The binder covers a patch of strands and loops on NirD, the small subunit of a nitrite reductase from Gammaproteobacteria. The patch offers a strand edge for backbone pairing, an exposed tryptophan, a loop arginine and a hydrophobic spot built around a leucine.

Target sequence: MNSAALHLVAVTTPWQVVCRLTDIAPDTGVCAWHKGEQVALFRLGHSEQVFAISNYDPVGGANVLSRGIVGSIGERLVVASPLYKQHYDLQTGECLEDDSVTLKVWPVRVEQGDILLG

Starting design, a 94-residue minibinder: SKKKILEILKALGEFEDELAEEEKKKGDTFLIDNEKPEKFLAKKFFKYAEEEGVEEEINVEGYSVKDIKELVKKGEINKANQLIERYAHDYLSQ

In silico complex, binder last:
Amino acid sequence: MNSAALHLVAVTTPWQVVCRLTDIAPDTGVCAWHKGEQVALFRLGHSEQVFAISNYDPVGGANVLSRGIVGSIGERLVVASPLYKQHYDLQTGECLEDDSVTLKVWPVRVEQGDILLG
Amino acid sequence: SKKKILEILKALGEFEDELAEEEKKKGDTFLIDNEKPEKFLAKKFFKYAEEEGVEEEINVEGYSVKDIKELVKKGEINKANQLIERYAHDYLSQ
Repeated sequence: MNSAALHLVAVTTPWQVVCRLTDIAPDTGVCAWHKGEQVALFRLGHSEQVFAISNYDPVGGANVLSRGIVGSIGERLVVASPLYKQHYDLQTGECLEDDSVTLKVWPVRVEQGDILLG
Repeated sequence: SKKKILEILKALGEFEDELAEEEKKKGDTFLIDNEKPEKFLAKKFFKYAEEEGVEEEINVEGYSVKDIKELVKKGEINKANQLIERYAHDYLSQ
């Protein structure tokens, strides 16, 4: 690793393994701890599509989004909050009912059955 | 009542917050253990259903409260939780 590559690594956050893809039942969510925050991870069906958003529901005031219902509204993939009728876009974190609310979205990828957070 | 269901779900979030704090020593990134929160939710739901007198009225995807209790006894607590969460979501959305 040369000096330029080492410098780039020091600026960027490395990917960290959080769990196996099979730790998430199809169309469900789990909660992870990552960099001091609760992150809700959702798996779409039996696929390798995984989404990562904040576990905190700012409308409901509690860390419960990993227990929400995964679904779709039109072409948008969403999770419905278990507390209220709010739906959050899994790709953007946008609340469909309140455009002033946007959840933090985390970089996430699947590599050889491992789920990694950035 | 909707108020009681909301209180159960918020208490579950608080319980999960406490577990996350206890597990911080595992490192920067890890899956939060879901076993204790799942048992907590099931226990609160069964008490809720009994106290509200709705055990016979609840049906979630063809599962009665009795069926959900059997799932817990069989160790299928994750499935029981999915059903309870579906019920709560649908009920609170009415």

At the outset, the binder's first helix runs from target L83 past R67 to W33. A short binder strand and its flanking loops form backbone hydrogen bonds with target C31, W33 and K35, while the fourth helix lies against target T28, R67 and I69.

All structures and binding effects here are computed, not measured, and may be mistaken. Each mutant is built on and compared with the baseline, the best design up to that point.

## Mutant 1: L12->M

Binder L12, in the first helix, rests against target R67. If the binder undergoes L12->M, its complex with the target is predicted to form less readily.

Methionine still meets R67, but the hydrogen bond from binder N34 to that arginine disappears. The compact, branched leucine may hold the arginine in place better than a flexible chain does.

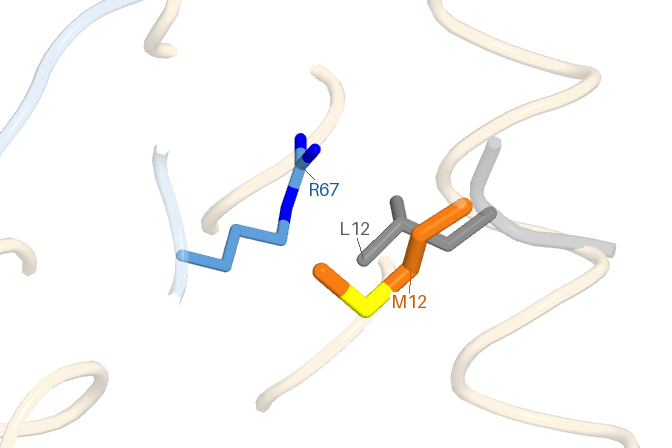
L12->M beside target R67, with the old side chain in gray, the new one in orange and target residues in blue. Only one of the repeated predictions is pictured each time, with dashes for its possible hydrogen bonds; the discussion ignores those that don't recur across predictions.

## Mutant 2: R86->N

Binder R86, in the fourth helix, lies against target I69. Scoring R86->N suggests poorer binding to the target.

Asparagine only grazes I69, and binder Q82 loses contact with target T28. The cost could come from giving up arginine's length, its positive charge or both.

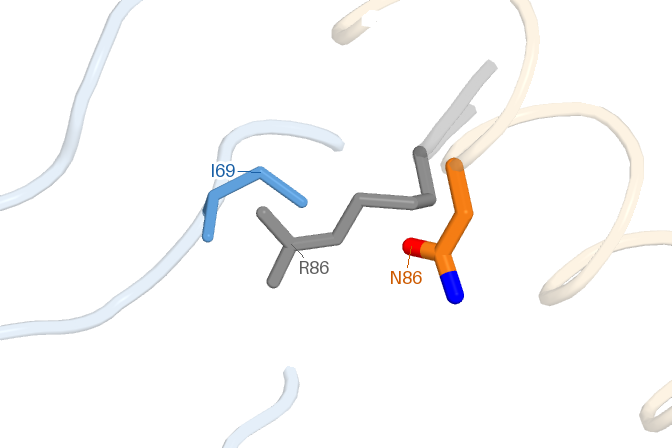
R86->N near target I69.

## Mutant 3: D28->G

Binder D28, in the loop before the strand, makes a backbone hydrogen bond with target K35. Following D28->G, the modelled complex is less stable.

Glycine just brushes target W33, H34 and K35. Binder T29 loses its hydrogen bond to target Q16, although binder A20 gains contact with target Q38. Glycine's freedom of movement probably loosens the entry to the strand.

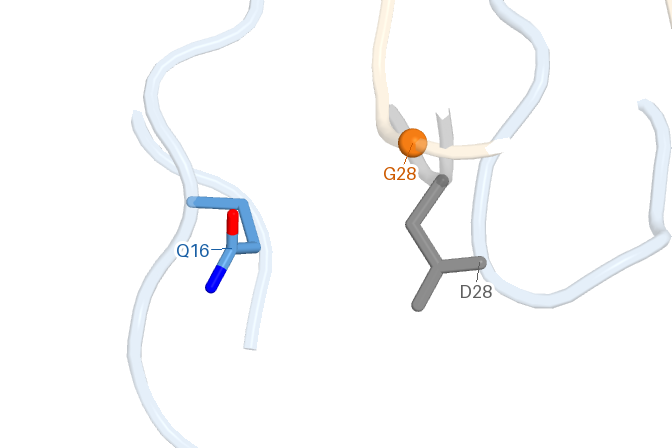
D28->G near target Q16.

## Mutant 4: Y87->F

Binder Y87 sits in the fourth helix and has no lasting contact with the target. Given Y87->F, the mutant is expected to roughly equal the baseline in binding.

Phenylalanine also stays clear of the target, so the missing hydroxyl seems to matter little. The baseline keeps its tyrosine.

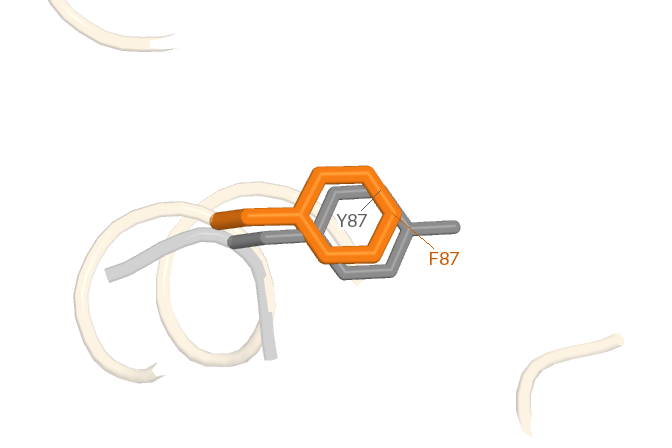
Y87->F, with no target residue close enough to be drawn.

## Mutant 5: L12->Q

This substitution puts a polar amide in place of the binder leucine that meets target R67. Introduce L12->Q and the prediction is a decline in binding.

Glutamine both touches and hydrogen-bonds to R67, and the backbone of binder L9 gains a bond to it too. Yet the bond from binder N34 is lost, as it was with methionine. Both replacements seem to disturb the arrangement around the arginine, and new hydrogen bonds do not make up for it.

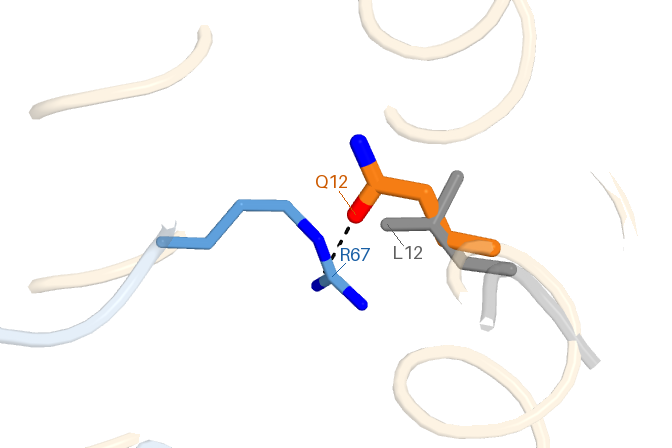
L12->Q beside target R67.

## Mutant 6: L6->Q + R86->S

Binder L6, early in the first helix, nestles against target L83 and Y84, while binder R86 meets target I69. The computed outcome of L6->Q + R86->S for target engagement is a loss.

Glutamine trades the hydrophobic contacts for a hydrogen bond to the backbone of L83, and serine hardly reaches I69. Either could hurt, and the pair does not tell us how the cost divides.

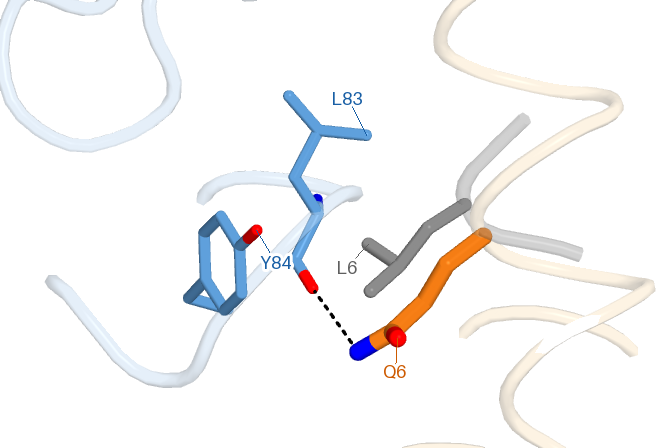
L6->Q beside target L83 and Y84.

## Mutant 7: E16->R

Binder E16, in the first helix, forms a salt bridge with target R67. If the binder undergoes E16->R, the complex is expected to form less readily.

The new arginine reaches target C31 and Q38 but brings its positive charge close to R67. Binder K10 and L12 lose their contacts with target L83 and R67 respectively, and binder D17 loses its hydrogen bond to target N63. Repulsion plausibly unsettles this stretch of helix.

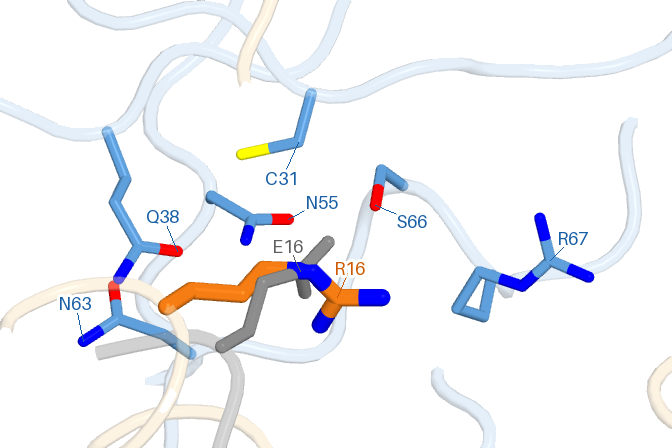
E16->R among target C31, Q38, N63 and R67.

## Mutant 8: G27->F + R86->F

Binder G27, in the loop before the strand, lightly touches target W33, and binder R86 lies against target I69. Scoring G27->F + R86->F points to poorer predicted binding.

F27 engages W33 no more than glycine does, while F86 keeps the I69 contact. Binder K10 gains target A62, but binder D17, A20 and Q82 lose their links to target N63, W33 and T28 respectively. Covering I69 is apparently not enough to offset these shifts, and neither substitution can be singled out as their cause.

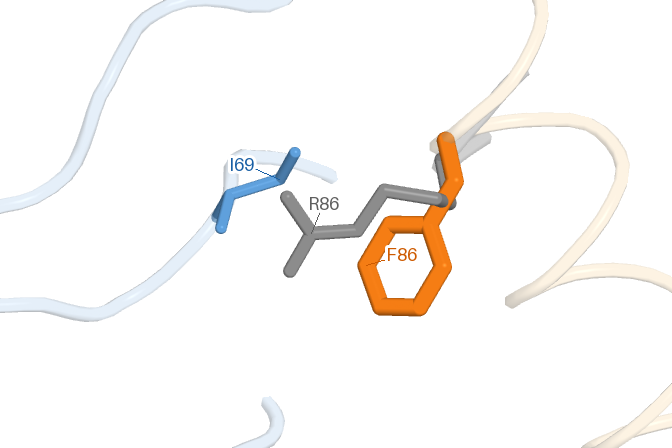
R86->F beside target I69.

## Mutant 9: D28->Y

Here a large aromatic residue replaces the binder aspartate whose backbone pairs with target K35. Following D28->Y, the complex is predicted to be far less stable.

The backbone bond survives, but binder T29 again loses its hydrogen bond to target Q16. The contacts do not explain why the drop is so large. One possibility is that this loop accommodates bulk even less well than it does glycine.

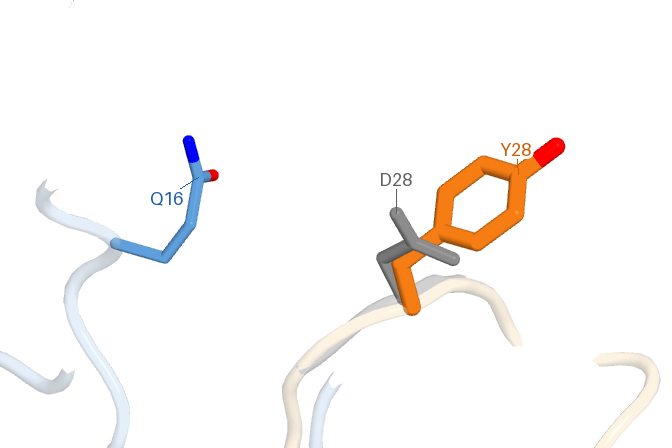
D28->Y near target Q16.

## Mutant 10: P37->I

Binder P37, in the second helix, makes only glancing contact with target R67. Given P37->I, the mutant is expected to surpass the baseline in binding the target.

Isoleucine's own contact with R67 is also faint, and the changes appear elsewhere. Binder N34 gains contact with target V30, binder E16 exchanges its salt bridge for a hydrogen bond to target N55, and binder K10 slips off target L83. Removing proline may let the helix settle differently, an indirect benefit. I37 joins the baseline.

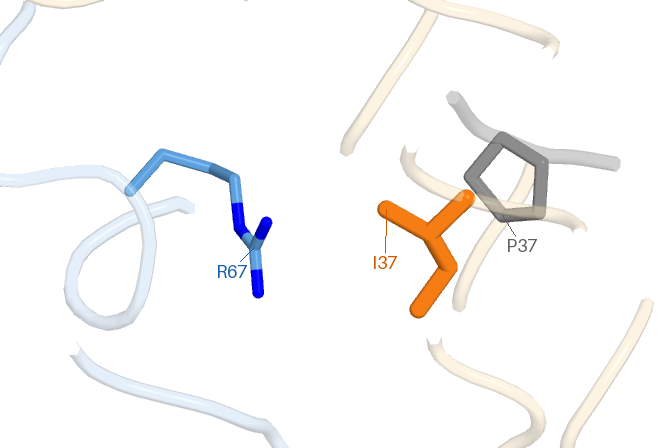
P37->I near target R67.

## Mutant 11: R86->K

Lysine keeps the positive charge of binder R86, the residue lying against target I69. Introduce R86->K and the models show essentially no shift in binding.

Lysine only skims I69, much like the less favored asparagine. That suggests a long, positively charged side chain matters more here than close contact with I69. The baseline retains arginine.

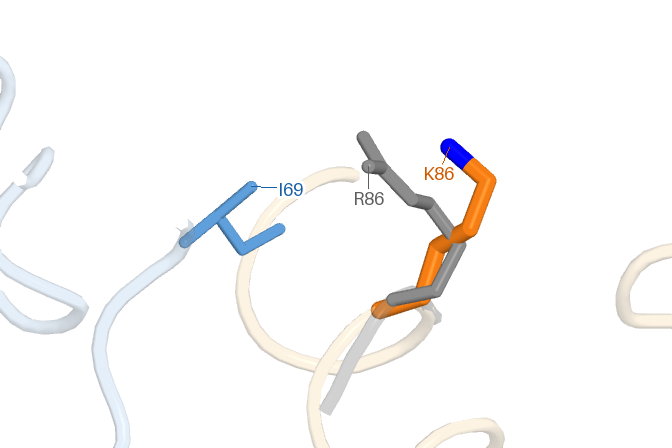
R86->K near target I69.

## Mutant 12: T29->V

Binder T29, in the strand, hydrogen-bonds to target Q16 and H34 and lies against both of them and V18. The predicted outcome of T29->V for target engagement is an improvement.

Valine keeps the contacts with Q16 and V18 and gives up the hydrogen bonds. Binder I32 moves its contact from target W33 to Q38, and binder D28 loses its backbone bond to target K35. Valine has threonine's shape and favors strands, and a methyl may suit the neighborhood of V18 better than a hydroxyl, which is costly to strip of water. V29 is carried forward.

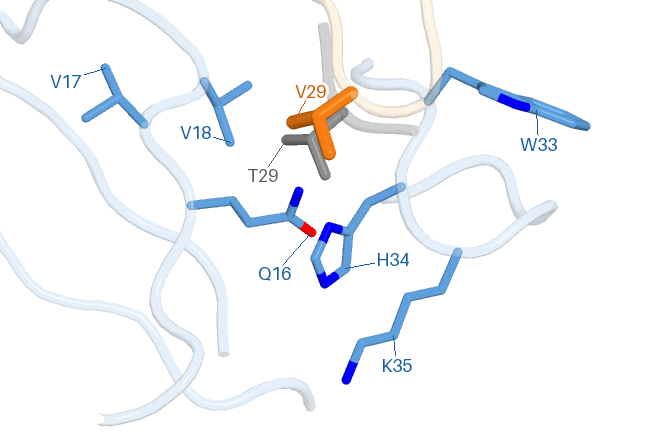
T29->V among target Q16, V18, W33 and H34.

## Mutant 13: E16->R + Q82->R

Binder E16 now hydrogen-bonds to target N55, and binder Q82, in the fourth helix, touches target T28. If the binder undergoes E16->R + Q82->R, the complex is predicted to form far less readily.

R82 keeps the T28 contact. R16 lies against target C31, Q38 and R67 and hydrogen-bonds to S66 and the backbone of N63. Other contacts shuffle, and binder D17 again loses its bond to target N63. Like charge beside R67 probably outweighs the new contacts, in keeping with mutant 7, though R82 may add to the cost.

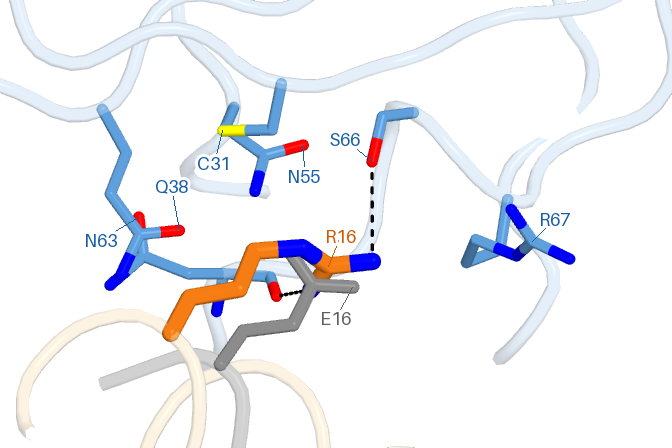
E16->R among target C31, Q38, N63, S66 and R67.

## Mutant 14: D28->S

In the current baseline, binder D28 only brushes target W33, H34 and K35. Scoring D28->S suggests roughly unchanged binding to the target.

Serine makes the same faint contacts and grazes target Q16 too. A small polar residue may be all this loop needs, although glycine and tyrosine were tested beside binder T29, so the comparison is imperfect. D28 stays.

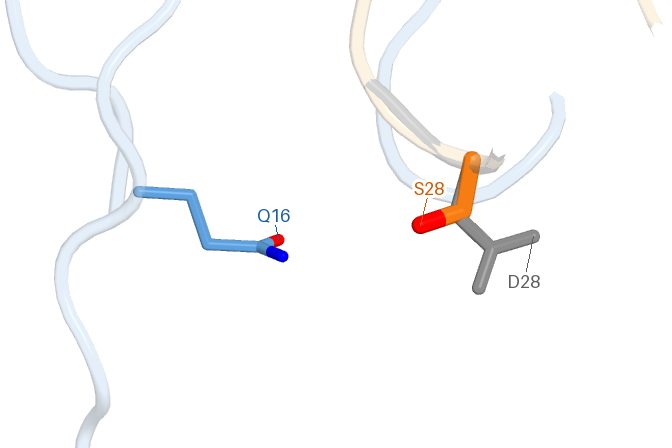
D28->S near target Q16.

## Mutant 15: K10->Y + E16->Y

Both positions lie in the binder's first helix, where K10 now skims target G60, L83 and Y84, and E16 hydrogen-bonds to target N55. Following K10->Y + E16->Y, the modelled complex is more stable.

Y10 lies across target G60, A62 and L83 and hydrogen-bonds to the backbone of G60. Y16 fits against target C31, N63 and R67 and hydrogen-bonds to S66. Binder D28 recovers its backbone bond to target K35, binder V29 meets target H34, and binder E38 forms a salt bridge with target R67.

Each tyrosine offers a broad ring and a hydroxyl, and Y16 fills much the same space as arginine without the repulsion. The gain cannot be assigned to either alone, and both enter the baseline.

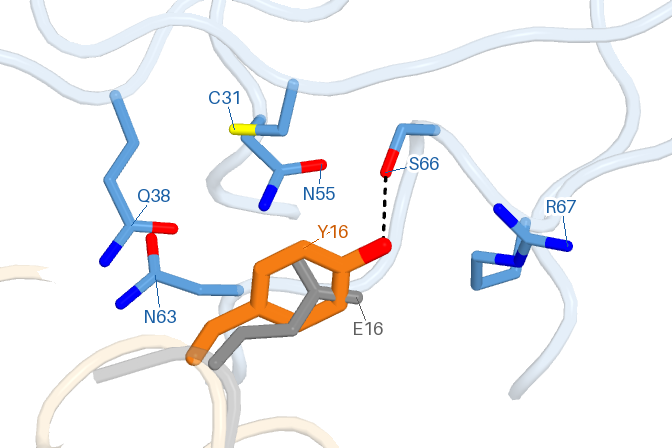
E16->Y among target C31, N63, S66 and R67.

## Mutant 16: N34->S + E85->L

Binder N34, in the second helix, touches target V30 and hydrogen-bonds to target R67. Binder E85, in the fourth, lies against that arginine and forms a salt bridge with it. Given N34->S + E85->L, the mutant is expected to about match the baseline.

Serine drops the hydrogen bond and scarcely reaches V30, leucine keeps the R67 contact without the charge, and binder N78 loses target A25. Binder Y16 and E38 may now hold the arginine well enough, or the two substitutions may offset each other. Neither is kept.

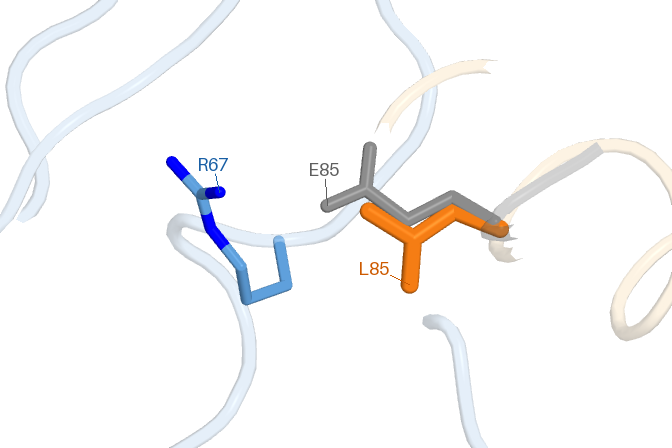
E85->L beside target R67.

## What the target asks of a binder

The best design is mutant 15, carrying P37->I + T29->V + K10->Y + E16->Y, and it is predicted to bind far better than the starting design.

Final sequence: SKKKILEILYALGEFYDELAEEEKKKGDVFLIDNEKIEKFLAKKFFKYAEEEGVEEEINVEGYSVKDIKELVKKGEINKANQLIERYAHDYLSQ

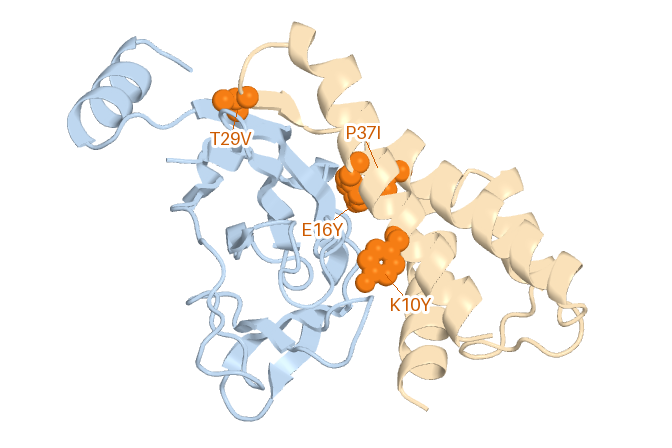
The whole final complex, with the target in pale blue, the binder in pale orange and side chains that differ from the start as orange spheres.

The predictions favor surrounding target R67 with nonpolar, aromatic and acidic side chains. Binder L12, Y16 and I37 lie against it in the final model, N34 and N81 hydrogen-bond to it, and E38 and E85 supply salt bridges. Leucine is preferred at binder position 12 and isoleucine over proline at 37, while individual polar partners of the arginine appear replaceable.

Around target L83, the favored design has leucines at binder positions 6 and 9 and a tyrosine at 10, supported only together with Y16. Along the target's strand edge, it pairs the backbones of binder D28, F30 and I32 with target K35, W33 and C31. A small polar residue suits binder position 28, and valine suits 29. Near target I69, binder position 86 does best with arginine or lysine.

The predictions argue against positive charge at binder position 16, methionine or glutamine at 12, glycine or a bulky ring at 28, and short neutral side chains at 86. They also caution against judging a substitution by its hydrogen bonds alone, since L12->Q adds them and fares worse, while T29->V gives them up and fares better.